A nanobody against an HPt domain-containing protein from Rhodobacterales

A surface that mixes carboxylates with hydrocarbon poses a problem: a binder must cover the nonpolar side chains without stripping water from charges it cannot compensate. The largely helical site on this HPt domain-containing protein from Rhodobacterales was such a surface, with aspartates and glutamates beside valine, leucine and phenylalanine. Every structure described here was computed, and every binding outcome was inferred from those models without measurement.

Target sequence: MIDWSQVKSLRADVGPEDFDEVVELFLEEVEEVVTRLKQDADVNELENDLHFLKGSAMNLGFSEFSALCQDGELRAAEGRGDEINLSKVVECYAVSKKAFVTDLPQVLH

Starting nanobody: QLQLVESGGGLVQAGGSMRLSCAASRNIRLFFMGWHRQAPGKQRELVAKILIKSTEYADSVKGRFTISRDNTKNTVYLQMNSLKVEDTAVYYCAANDLLTGYDYWGQGTQVTVSS

Modelled complex:
Amino acid sequence: MIDWSQVKSLRADVGPEDFDEVVELFLEEVEEVVTRLKQDADVNELENDLHFLKGSAMNLGFSEFSALCQDGELRAAEGRGDEINLSKVVECYAVSKKAFVTDLPQVLH
Amino acid sequence: QLQLVESGGGLVQAGGSMRLSCAASRNIRLFFMGWHRQAPGKQRELVAKILIKSTEYADSVKGRFTISRDNTKNTVYLQMNSLKVEDTAVYYCAANDLLTGYDYWGQGTQVTVSS
């Protein structure tokens, strides 16, 4: 579900004093895009949106979400953006975020 | 793409102060922001960098220079106090994207410290 070694790597890169705020900023940026995909997706922006979500997901260790976004990005790049299951992308994010927030305090303890 | 434009450079007497500004073309919240400098005949060196609260300074400028950022203006500053002739250089704004690792550079602004 969550690649905690990646999360610890992010913490090392940004430092423990900034880590919580970096995570909050990543989640804010990701949720802005996820909300747009849920409410008003633009087929012409899907490749860029999914590319962004893939990269952000990798930093947060959301391995399944990142893989789903990568598959979607590839489909969009091939002109097959209408075949992407955006509901599944949105659902996978919600599940990943819940797991991340729930377990983060114990993993870093 | 991120564009960085420096301003505030010029001529200043030793012991004086100067403030450099770096305007970014978009949101910089998820970037390491920094200042580098290159004196004639020398390699470019890190002067200061900042993420959110975390800062780092070259030993040669500690206590004299302060980096800060204003994310609402997409701007980074370098306050330079107690300037020395050795601080004479072209100062470059730099940004490192936390997401991609890609580096962006400004065109540079000349700072000249006269004795």

Residues are numbered sequentially along each chain, without an antibody numbering scheme. Each variant was made from the best design so far, called the parent, and compared with it.

The first variant, p.Ile52Leu + p.Ser54Thr, altered two CDR2 residues whose backbones hydrogen-bonded to target Asp18. Ile52 also lay against target Asp18, Glu21 and Val22. Predicted binding was about the same. Leu52 traded target Val22 for Leu25 and Thr54 added a hydrogen bond to Asp18, while binder Leu51 lost touch with that aspartate, suggesting an even exchange.

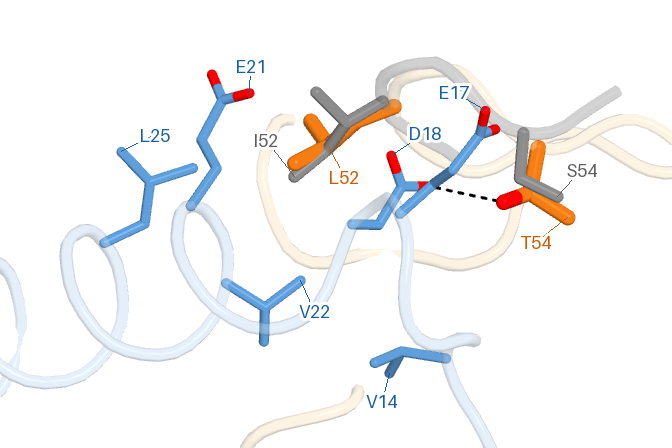
The p.Ile52Leu + p.Ser54Thr replacements, with old side chains in gray, new ones in orange, and target residues including Asp18, Glu21, Val22 and Leu25 in blue. Throughout, dashed lines are the polar contacts of just the one model drawn; a bond that most other predictions lack is treated as absent in the text.

In p.Arg29Asn + p.Ile52Leu, the same leucine accompanied replacement of a CDR1 arginine that formed salt bridges with target Glu28 and Glu29. The prediction hardly moved. Asn29 only grazed target Leu25, Leu52 again reached that residue, and binder Leu30 gained contact with target Val22. Either the salt bridges were worth little or the new packing offset their loss.

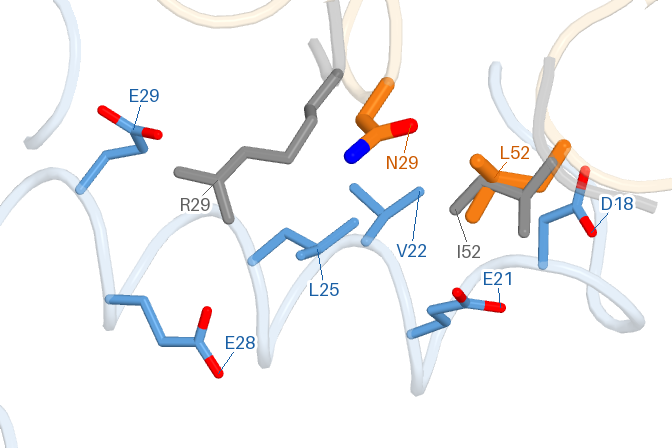
The p.Arg29Asn + p.Ile52Leu replacements near target Asp18, Leu25, Glu28 and Glu29.

The replacement p.Tyr102Ala removed a CDR3 ring that had no persistent contact with the target. It brought neither a predicted gain nor a loss. Alanine made no lasting contact either, as expected for a position outside the interface.

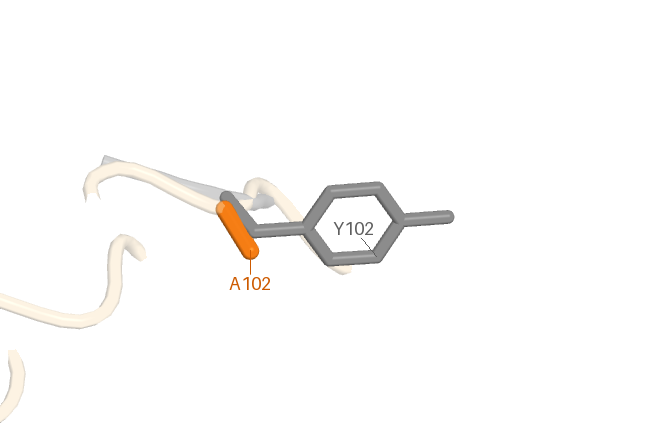
The p.Tyr102Ala replacement, with no target residue near enough to draw.

In CDR1, p.Phe32Trp enlarged a ring that rested on target Val14. This variant was predicted to bind better and became the parent. Trp32 only brushed target Asp13 and Val14, but binder Ser54 gained a hydrogen bond to the Val14 backbone. The indole's own contacts did not explain the gain, which may have come from a shift in how CDR2 sat.

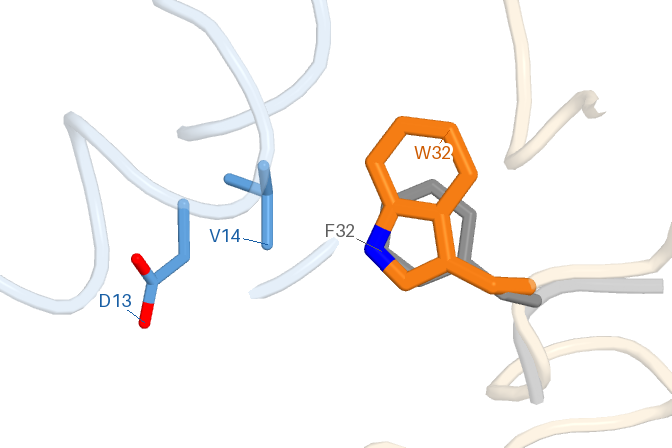
The p.Phe32Trp replacement beside target Asp13 and Val14.

The variant p.Arg29Phe + p.Leu51Lys replaced the arginine that touched target Leu25 and paired with Glu28 and Glu29, along with a CDR2 leucine lying against target Val14 and Asp18. The predicted loss was large, and the nanobody could no longer be placed reliably. Burying a lysine charge against valine was a plausible cause, although the two replacements were not separated.

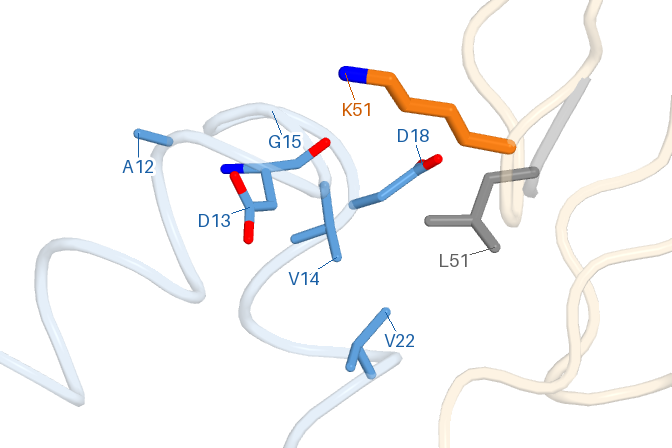
The p.Leu51Lys replacement, with the variant superimposed on the parent's pose, near target Val14, Asp18 and Val22.

In CDR3, p.Leu99Arg replaced a leucine that contacted target Phe26 and Phe52 and hydrogen-bonded through its backbone to target Asn59. The result was a better predicted binder, and it was carried forward. Arg99 gave up Phe52, kept the other contacts and formed a salt bridge with target Glu29. Arginine probably suited this boundary because its methylenes could cover an aromatic ring while its charged tip reached a carboxylate.

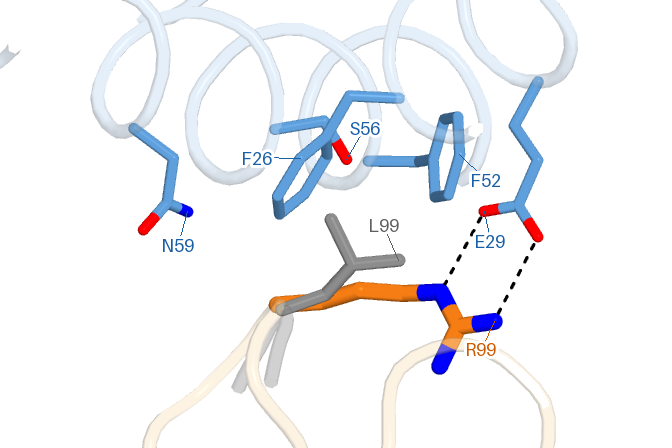
The p.Leu99Arg replacement among target Phe26, Glu29, Phe52 and Asn59.

The replacement p.Lys53Arg changed a CDR2 lysine that leaned on target Glu17 and made a backbone hydrogen bond to target Asp18. Predicted binding stayed level. Arg53 added salt bridges to target Asp18 and Glu21 and a hydrogen bond to the Glu17 backbone, while binder Ser54 lost its backbone bond to Glu17. That loss and the cost of shedding water may have cancelled the additions.

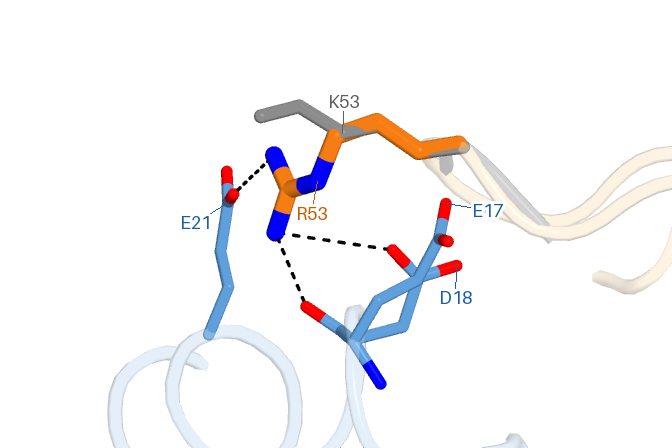
The p.Lys53Arg replacement beside target Glu17, Asp18 and Glu21.

The variant p.Ile52Leu + p.Thr100Asn changed the isoleucine now lying against target Asp18 and Glu21, and a CDR3 threonine with no stable contact. It gave a predicted gain and became the parent. Leu52 extended to target Leu25, and Asn100 remained without a partner. Elsewhere, the backbone of binder Leu98 gained a hydrogen bond to target Asn59, and that of Ser54 lost its bond to target Glu17. Since earlier Leu52 variants had been neutral, Asn100 may have adjusted CDR3, but neither replacement could be credited alone.

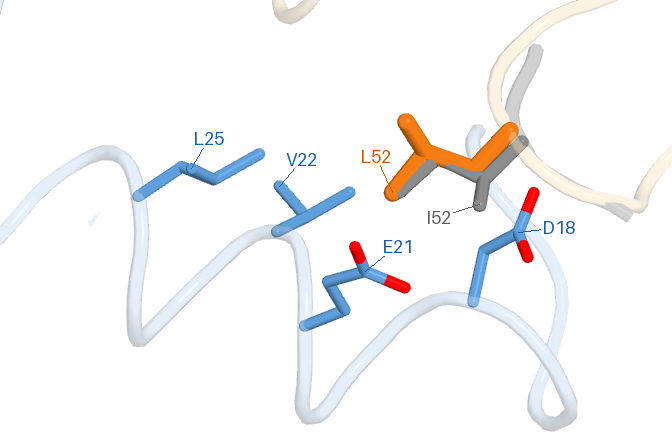
The p.Ile52Leu replacement near target Asp18, Glu21, Val22 and Leu25.

With p.Trp32Phe + p.Arg99Leu, the starting residues replaced the tryptophan that skimmed target Asp13 and Val14 and the arginine that engaged target Phe26, Glu29 and Asn59. The variant was predicted to bind far worse. Phe32 sat more closely on Asp13 and Val14, and Leu99 covered target Phe26, Phe52 and Ser56, but its position lost the salt bridge. Binder Ser54 also lost its bond to the Val14 backbone, and Lys53 its contact with target Glu17. Added packing apparently could not make up for these interactions.

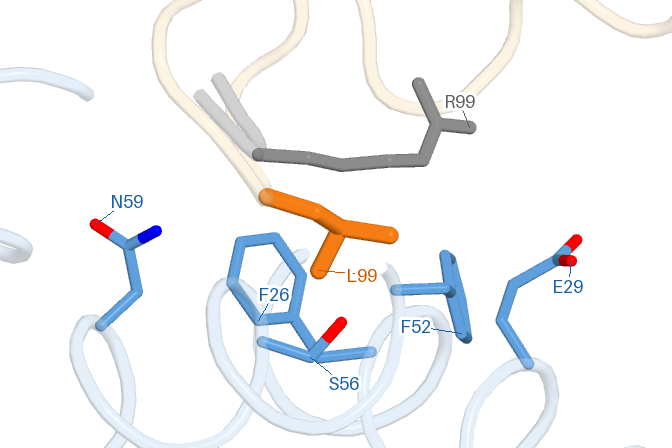
The p.Arg99Leu replacement among target Phe26, Glu29, Phe52 and Ser56.

On its own, p.Ser54Thr added a methyl group to a serine that hydrogen-bonded to target Asp18 and the backbone of target Val14. There was no appreciable predicted change. Threonine kept the same bonds, suggesting that either small hydroxyl side chain would serve.

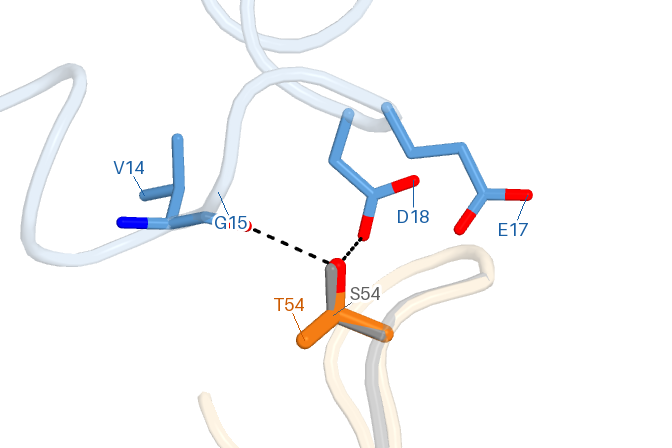
The p.Ser54Thr replacement beside target Val14, Gly15, Glu17 and Asp18.

The replacement p.Arg99Tyr put a phenol in place of the arginine spanning target Phe26 and Glu29. This was a poorer predicted binder. Tyr99 contacted both residues and target Phe52, kept the backbone bond to target Asn59, and hydrogen-bonded to Glu29. A neutral hydrogen bond seemed an inadequate substitute for the charge pair.

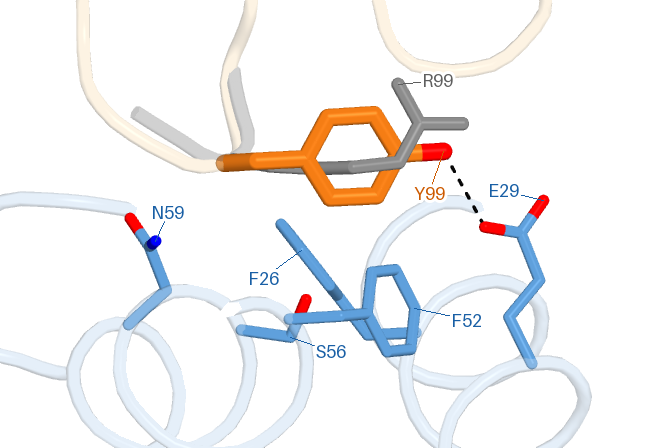
The p.Arg99Tyr replacement among target Phe26, Glu29, Phe52 and Asn59.

In p.Leu51Gly, the CDR2 side chain resting on target Val14 was removed. A large predicted loss followed, with no dependable binding geometry. Glycine would leave the valine uncovered and could loosen the loop. Together with the earlier lysine variant, this suggested a need for nonpolar bulk here.

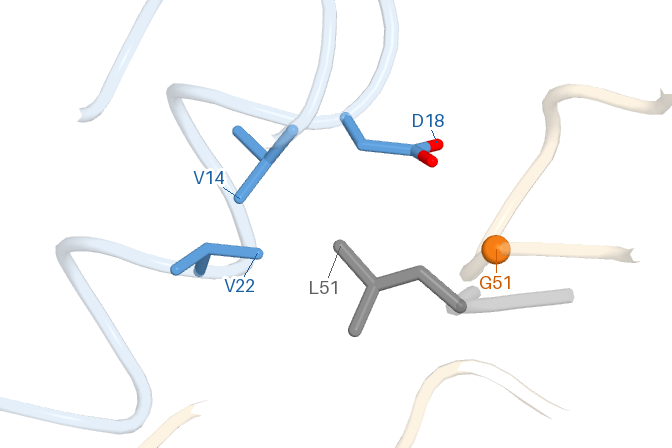
The p.Leu51Gly replacement near target Val14, Asp18 and Val22.

The variant p.Arg99Ser shortened the residue that met target Phe26, Glu29 and Asn59. It was predicted to bind worse. Serine retained only the contact with Phe26, and the missing salt bridge and backbone hydrogen bond probably accounted for the loss.

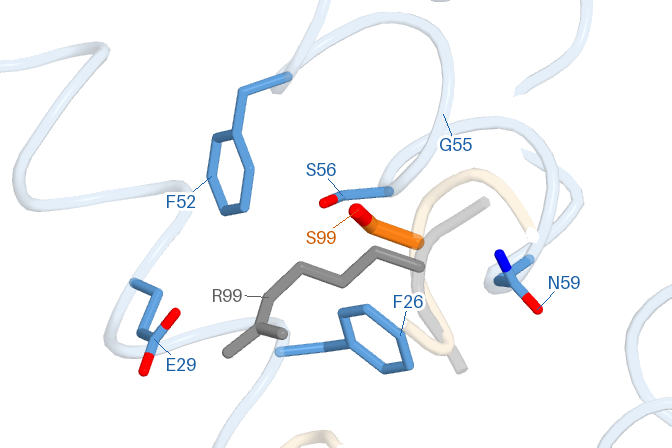
The p.Arg99Ser replacement near target Phe26, Glu29 and Asn59.

The replacement p.Arg29Asp reversed the charge of the binder residue that touched target Leu25 and bridged to target Glu28 and Glu29. Predicted binding was essentially unchanged. Asp29 made only glancing contact with Leu25. The arginine's salt bridges therefore appeared dispensable, perhaps because water screened them.

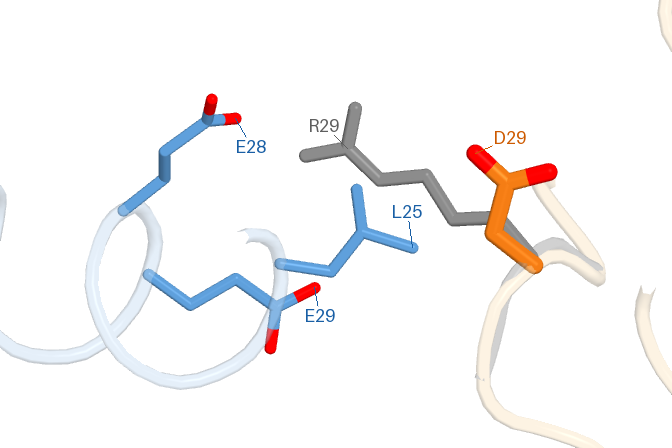
The p.Arg29Asp replacement beside target Leu25, Glu28 and Glu29.

In p.Trp32Met + p.Arg99Asn, the indole near target Asp13 and Val14 was replaced together with the arginine paired with target Glu29. The outcome was a predicted loss. Met32 merely brushed Asp13. Asn99 lay against target Phe52 and Gly55 and hydrogen-bonded to target Ser56, Asn59 and the Phe52 backbone. These contacts apparently did not repay the loss of the salt bridge, of binder Ser54's bond to target Val14, and of binder Leu98's contact with target Phe26. Each replacement's share remained unknown.

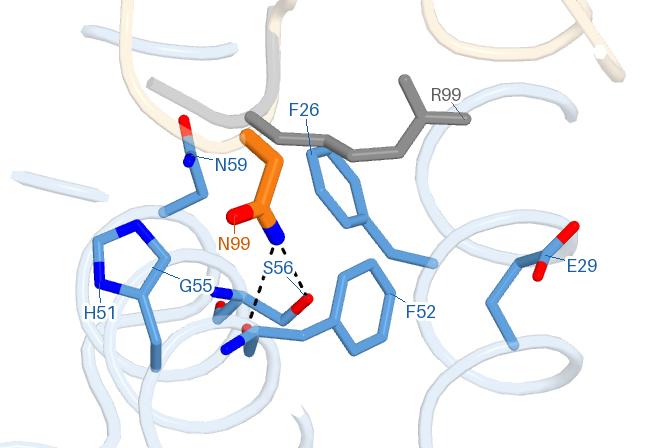
The p.Arg99Asn replacement among target Glu29, Phe52, Gly55, Ser56 and Asn59.

Made alone, p.Arg29Asn put a neutral amide in place of the arginine contacting target Leu25, Glu28 and Glu29. The variant was predicted to bind about as well as its parent. Asn29 stayed against Leu25 without the salt bridges, again implying that charge mattered little here.

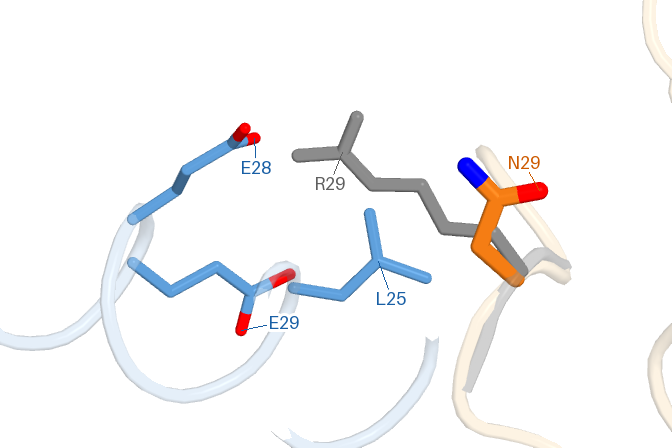
The p.Arg29Asn replacement beside target Leu25, Glu28 and Glu29.

The replacement p.Leu98Arg changed a CDR3 leucine that touched target Val14 and Phe26 and made a backbone hydrogen bond to target Asn59. It produced a far poorer predicted binder, for which no trustworthy complex emerged. The likely reason was a large, charged group forced into a nonpolar space.

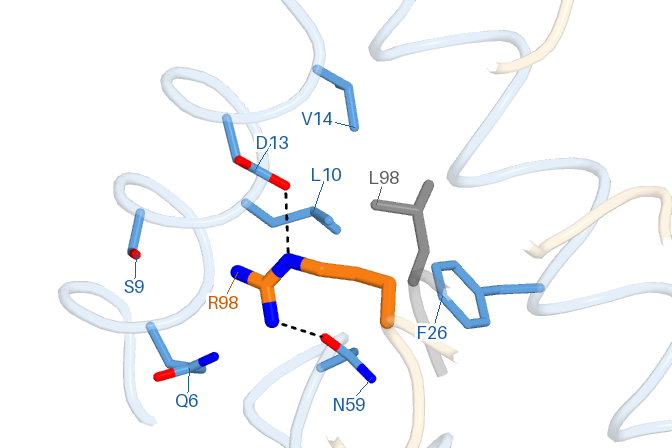
The p.Leu98Arg replacement near target Leu10, Asp13, Val14, Phe26 and Asn59.

The best design overall was p.Phe32Trp + p.Ile52Leu + p.Leu99Arg + p.Thr100Asn. It was predicted to bind far better than the starting nanobody, and its interface was modelled with confidence.

Final nanobody: QLQLVESGGGLVQAGGSMRLSCAASRNIRLFWMGWHRQAPGKQRELVAKILLKSTEYADSVKGRFTISRDNTKNTVYLQMNSLKVEDTAVYYCAANDLRNGYDYWGQGTQVTVSS

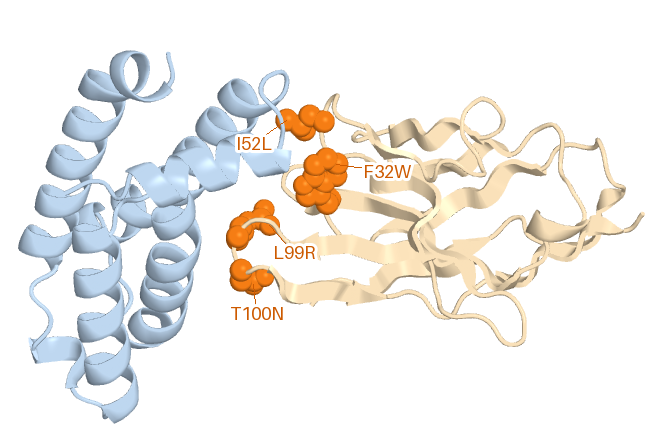
The final complex, with the target in pale blue, the nanobody in pale orange, and side chains that differ from the start as orange spheres.

The predictions favored a nonpolar center with specific polar contacts around it. Binder Leu51 and Leu98 covered target Val14, Leu98 and Leu30 met target Phe26, and Leu30 and Leu52 lay along target Leu25. The backbone of binder residues 52 to 54 held target Asp18, assisted by serine or threonine at 54, while that of residues 98 and 99 held target Asn59. Tryptophan was preferred to phenylalanine at binder position 32 despite its light contact. At position 99, arginine spanned target Phe26 and Glu29 and outperformed leucine, tyrosine and serine.

The predictions disfavored losing the nonpolar side chain at binder position 51, placing arginine at 98, or removing the charge at 99. Binder positions 29 and 102 were tolerant, and extra salt bridges at 53 brought no predicted benefit. Acidic as the site was, positive charge was clearly rewarded only at position 99, where a carboxylate bordered the nonpolar patch.